How does a binder grip a surface where acidic and basic side chains lie side by side and large hydrophobic ones are scarce? That is the problem posed by this site, made mostly of strands, on large ribosomal subunit protein uL24 from unclassified Ignavibacteriota. The binder is a nanobody. All structures and outcomes here are computed predictions, untested by experiment.

Target: MKLKIKKGDTVQVITGVDKGKEGRVLEIYPSKMKVLVEGVNEKIKHEKPSQQNQQGGRVTKSAPLHYSNVKLIQSK

Starting nanobody: DVQLQESGGGLVQAGGSLRLSCAASGSISSISLMGWWRQAPGKEREFVARIFIQGNTRLADSVKGRFTISIDSAENTLALQMNRLKPEDTAVYYCFALRGSYYWGQGTQVTVSS

Numbering is sequential along each chain, not by an antibody scheme. At the start, R50 and R58 in the binder's CDR2 loop form salt bridges with target E22, while CDR3 meets target K21, E38, G39 and E42. Each mutant is made from the working design, the best so far.

## Mutant 1

I hope you don't mind my asking, but do S32→R, L33→A, R58→P and L98→D reduce the binder's modelled hold on the target?

Prediction: Yes, the hold is reduced, and the starting design stays. Binder S32 and L33 in CDR1 only graze the target, but R58 pairs with target E22 and L98 rests against target E38. The mutant has no reliable placement. Plausibly, proline forfeits a salt bridge while aspartate brings like charges together.

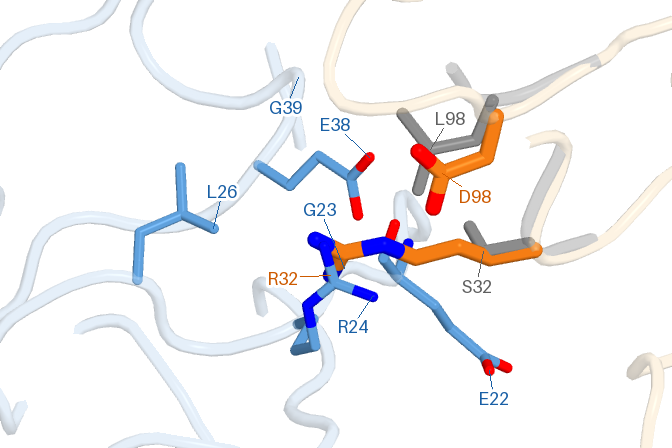
L98→D and S32→R are overlaid on the earlier pose near target R24 and E38, with old side chains gray, new ones orange and target residues blue. Throughout, dashed lines are the polar contacts of just the one model drawn; some don't hold up in repeat predictions, and the text doesn't count them.

## Mutant 2

Any predicted binding penalty from F52→W and S101→L?

Prediction: None; it's a bonus, and both substitutions are kept. In CDR2, tryptophan preserves phenylalanine's contact with target T10, reaches G23 and hydrogen-bonds to E22. In CDR3, leucine trades serine's hydrogen bond to target E42 for packing against E42 and T60, whose carbon atoms can accommodate a nonpolar neighbour. Binder Y102 also gains a backbone hydrogen bond to target E42. Either substitution could carry the gain.

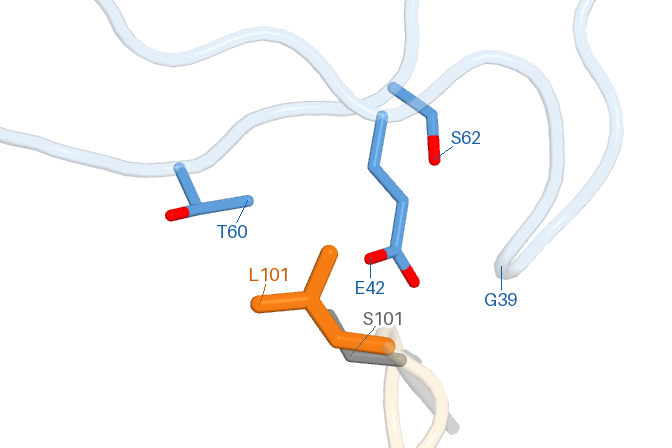
S101→L is shown with target G39, E42, T60 and S62.

## Mutant 3

For modelled binding, is the mutant with S32→L, N56→T, R58→I and R99→S an upgrade or a downgrade?

Prediction: A large downgrade, and it is dropped. No dependable complex emerges. Binder S32 and R99 only brush target E38, as binder N56 does target Q74. The likeliest cost is at binder position 58, where isoleucine cannot replace the salt bridge to target E22.

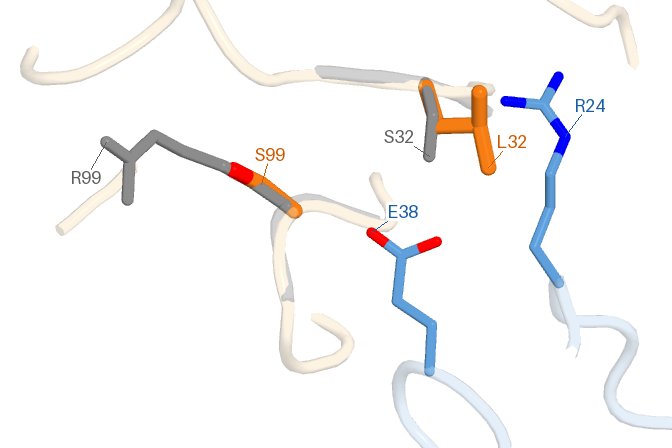
S32→L and R99→S are overlaid on the earlier pose beside target R24 and E38.

## Mutant 4

Would the mutant with N56→D, R58→L, L98→M and R99→K be preferred over the working design for engaging the target?

Prediction: No, the working design is expected to bind far better and stays. The mutant's placement is uncertain. CDR2 loses an arginine partner for target E22 and gains an acid, which may make it a poorer electrostatic match. The two CDR3 substitutions beside target E38 are chemically milder but may contribute.

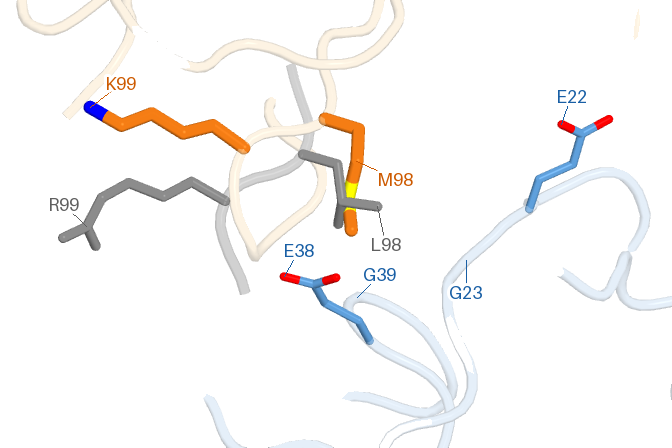
L98→M and R99→K are shown with target E22, G23, E38 and G39.

## Mutant 5

Do S32→F, W52→L, Q54→E and N56→S loosen the predicted hold?

Prediction: No, the hold becomes firmer, and all four carry forward. Where serine only grazes target E38, binder F32 lies against target R24; aromatic rings often suit arginine's flat charged group. Binder E54 hydrogen-bonds to target Q74, whereas glutamine has no lasting contact. Binder L52 gives up tryptophan's packing and hydrogen bond, and position 56 remains marginal, so the new contacts apparently outweigh the losses.

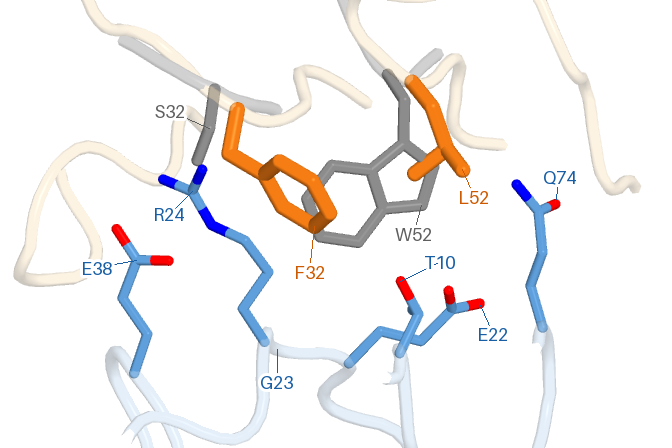
W52→L and S32→F are shown with target T10, E22, R24, E38 and Q74.

## Mutant 6

Any computed binding penalty from L33→P and L101→T?

Prediction: Yes, a heavy one, so neither is kept. In the working design, binder L33 now rests against target E22, and binder L101 against target E42 and T60. The mutant gives no trustworthy structure. Proline may distort CDR1, and the shorter, more polar threonine may cover leucine's patch poorly.

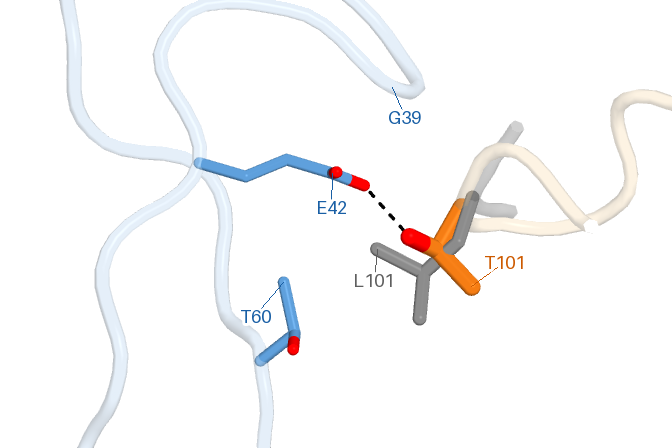
L101→T is shown with target G39, E42 and T60.

## Mutant 7

For predicted binding, is L33→F with R58→H an upgrade or a downgrade?

Prediction: A steep downgrade, leaving the working design unchanged. Both original residues meet target E22, and the mutant cannot be placed with confidence. A rigid phenyl ring may crowd that spot, while histidine, shorter than arginine and mostly neutral, is unlikely to sustain the salt bridge.

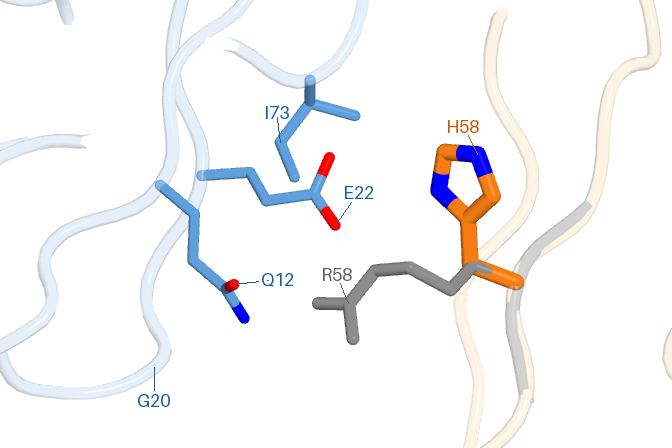
R58→H is overlaid on the earlier pose near target Q12, G20, E22 and I73.

## Mutant 8

Would E54→T with S56→Q be preferred over the working design?

Prediction: No; neither is expected to bind better, so the working design stays. Binder position 54 loses its hydrogen bond to target Q74, while the longer glutamine at binder position 56 turns a glancing contact into a hydrogen bond with that same residue. The changes seem to cancel.

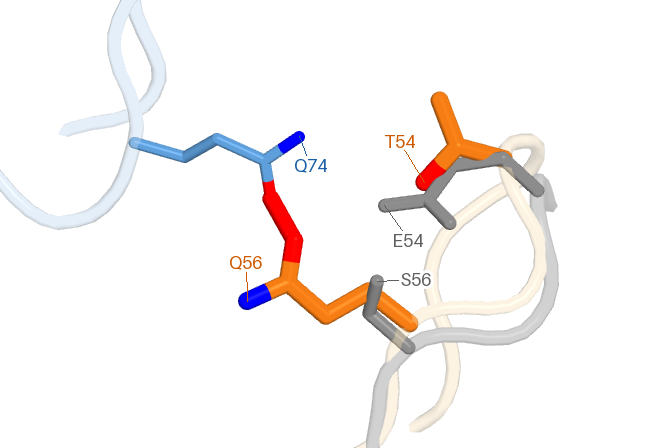
S56→Q and E54→T are shown with target Q74.

## Mutant 9

May I ask whether R50→E reduces the modelled hold?

Prediction: Yes, greatly, and arginine stays. Binder R50 both packs against target E22 and forms a salt bridge with it; with glutamate, no credible bound arrangement appears. This lone substitution ties the loss to position 50, probably because attraction becomes repulsion.

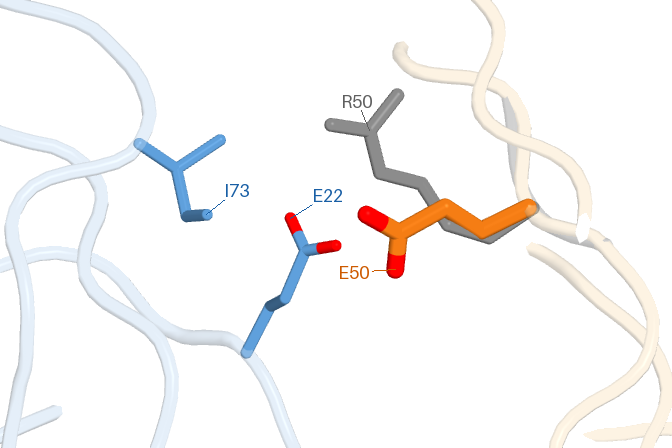
R50→E is overlaid on the earlier pose beside target E22 and I73.

## Mutant 10

Any predicted binding penalty from R50→D and L98→G?

Prediction: Yes, a severe one, and both are discarded. The complex is too uncertain to read contacts from. Aspartate would again confront target E22 with a negative charge, and glycine removes the side chain that lies against target E38.

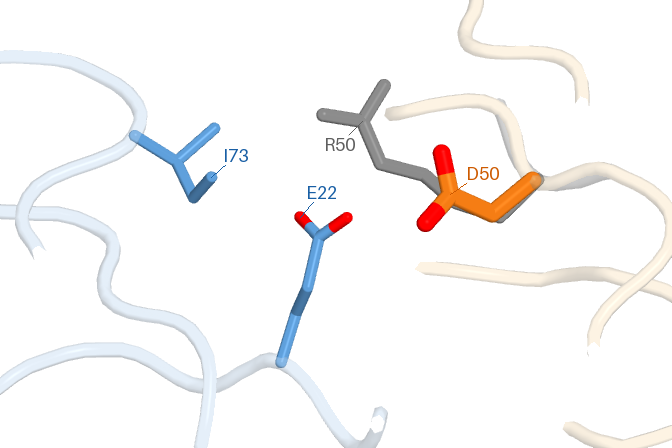
R50→D is overlaid on the earlier pose beside target E22 and I73.

## Mutant 11

Is L98→E with Y102→W an upgrade or a downgrade for computed binding?

Prediction: A major downgrade, and it is set aside. No reliable pose results. Glutamate would put an acid beside target E38. Binder Y102 fits against target K21 and G39 and hydrogen-bonds to the backbone of target E22, an arrangement that tryptophan, bulkier and without a hydroxyl, may not reproduce.

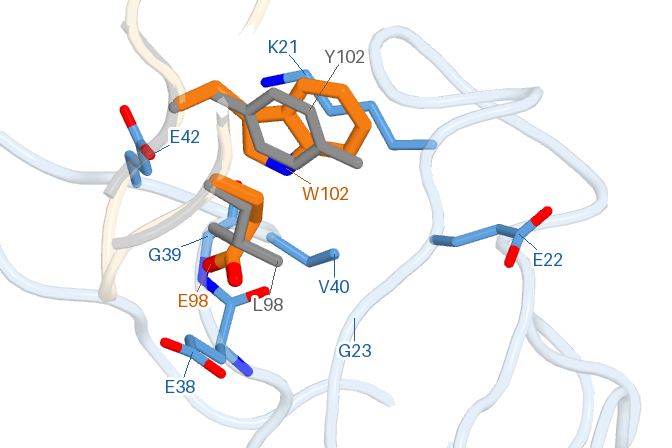
Y102→W and L98→E are overlaid on the earlier pose near target K21, E22, E38 and G39.

## Mutant 12

Would the mutant with F32→H, G100→D, L101→I and Y102→L be preferred for engaging the target?

Prediction: No, the working design binds far better in the model and is retained. The mutant has no convincing placement. Binder G100 makes backbone hydrogen bonds to target E38 and G39, a close approach that aspartate could obstruct. Altered packing on target R24, E42 and T60, or loss of the tyrosine, could also contribute.

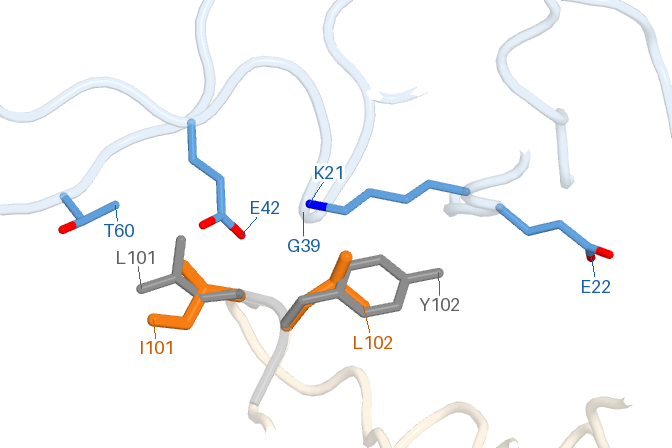
Y102→L and L101→I are overlaid on the earlier pose near target K21, G39, E42 and T60.

## Mutant 13

Do R50→H, L98→T, G100→E and Y102→R weaken the predicted hold?

Prediction: Yes, sharply, and none is kept. The binding geometry becomes uncertain. These substitutions disturb a salt bridge to target E22 along with three CDR3 residues that meet target K21, E38 and G39, so no single cause can be picked out.

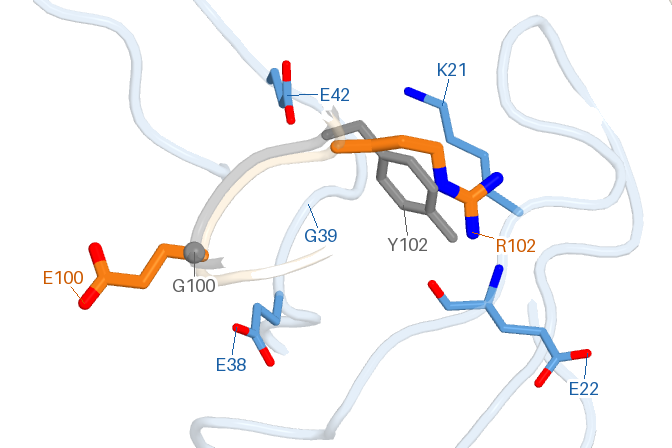
Y102→R and G100→E are overlaid on the earlier pose near target K21, E22, E38 and G39.

## Mutant 14

Any modelled binding penalty from L33→M?

Prediction: None; it's a large bonus, and methionine joins the working design. Like leucine, it lies against target E22, and W37 in the binder's framework regains a contact with target K21 that the starting design has. An unbranched, flexible chain may settle more easily here, though the contacts alone do not explain so large a gain.

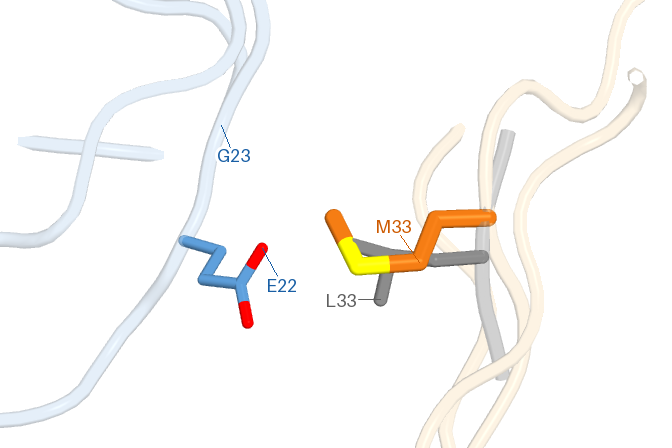
L33→M is shown with target E22 and G23.

## Mutant 15

For predicted binding, is M34→R an upgrade or a downgrade?

Prediction: Neither; a sideways move, and methionine stays. Neither side chain at this CDR1 position makes lasting contact with the target, so the added charge presumably finds no partner there.

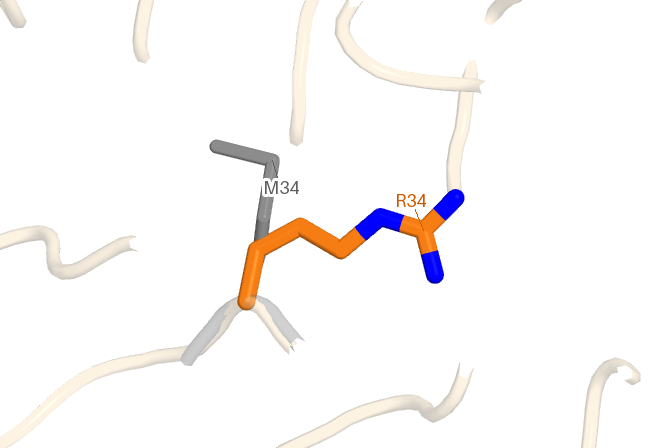
M34→R is shown with no target residue close enough to draw.

## Mutant 16

Would F32→V with S56→H be preferred over the working design?

Prediction: No, the working design is expected to bind far better and remains. Valine only skims target R24 and E38, probably being too short to replace the ring. Binder S56 by now hydrogen-bonds to target Q74; histidine merely brushes that residue, and binder E54 loses its bond to it too.

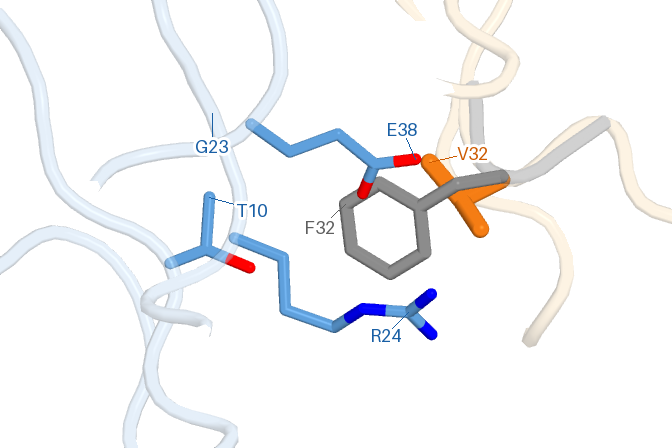
F32→V is shown with target T10, G23, R24 and E38.

## Mutant 17

If you don't mind my asking, does F32→L reduce the computed hold?

Prediction: Yes, by a wide margin, so phenylalanine stays. Leucine still packs against target R24, but binder S56 loses its hydrogen bond to target Q74. Contact alone seems insufficient: the flat ring may suit arginine better and help seat the neighbouring loop.

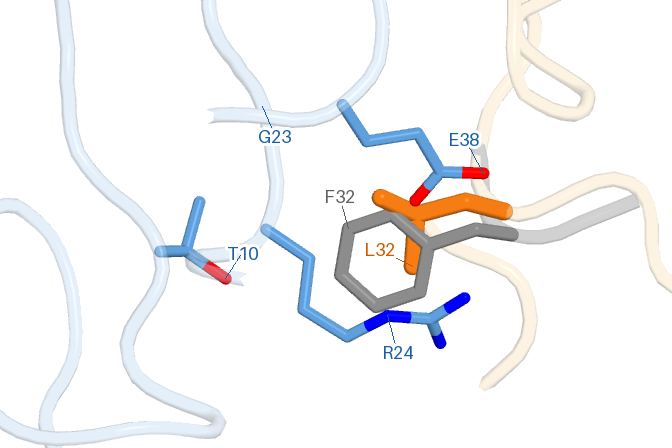
F32→L is shown with target T10, G23, R24 and E38.

## Mutant 18

Any predicted binding penalty from F32→S, S56→G, L101→M and Y102→Q?

Prediction: Yes, a large one, and the working design stands. The mutant yields no dependable complex. It lacks the rings that meet target R24 and K21 and the serine that bonds to target Q74, and it reshapes the side chain facing target E42 and T60. Several losses may add up.

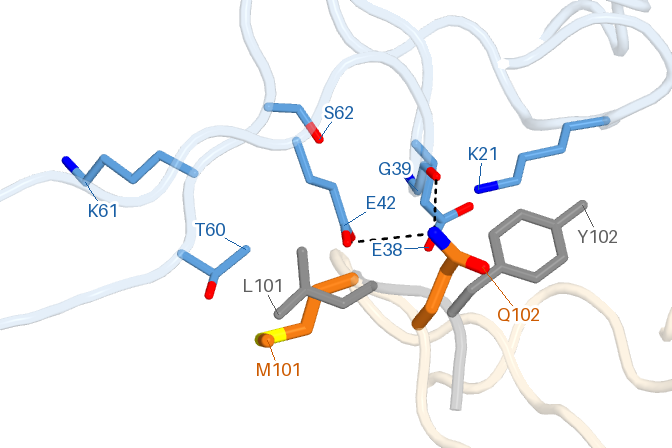
Y102→Q and L101→M are overlaid on the earlier pose near target K21, G39, E42 and T60.

## What does this target want from a binder?

The best design overall is mutant 14, predicted to bind far better than the start, with moderate confidence in its interface. It carries S32→F, L33→M, F52→L, Q54→E, N56→S and S101→L.

Final nanobody: DVQLQESGGGLVQAGGSLRLSCAASGSISSIFMMGWWRQAPGKEREFVARILIEGSTRLADSVKGRFTISIDSAENTLALQMNRLKPEDTAVYYCFALRGLYYWGQGTQVTVSS

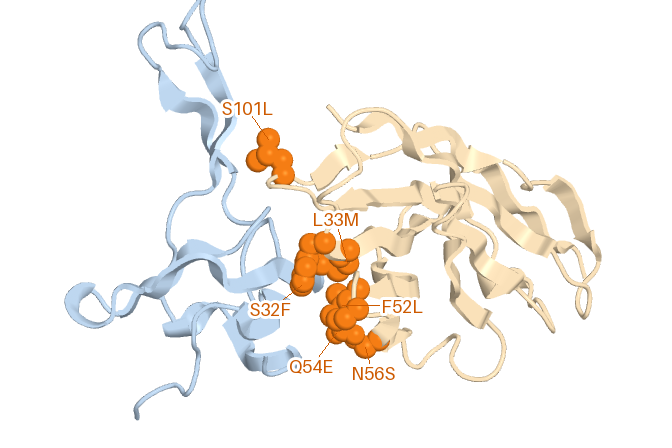
The final complex shows the target in pale blue and the binder in pale orange, with side chains that differ from the start as orange spheres.

The predictions favor surrounding target E22 with binder arginines at 50 and 58 and a flexible methionine at 33, and laying binder F32 against target R24. Single substitutions support the choices at 32, 33 and 50; the case for 58 rests on combined changes.

In CDR3, they favor leucine at 98 against target E38, glycine at 100 for close backbone hydrogen bonding, leucine at 101 over target E42 and T60, and tyrosine at 102 for both packing and hydrogen bonding, although none is tested alone. Framework W37 adds packing on target G20 and K21. Polar residues at binder 54 and 56 serve target Q74, with some freedom over which supplies the bond.

The predictions argue against an acid at binder position 50 and against replacing the ring at 32 with an aliphatic chain. Less directly, they also discourage acids at 98 or 100, proline or phenylalanine at 33, and giving up R58 or Y102.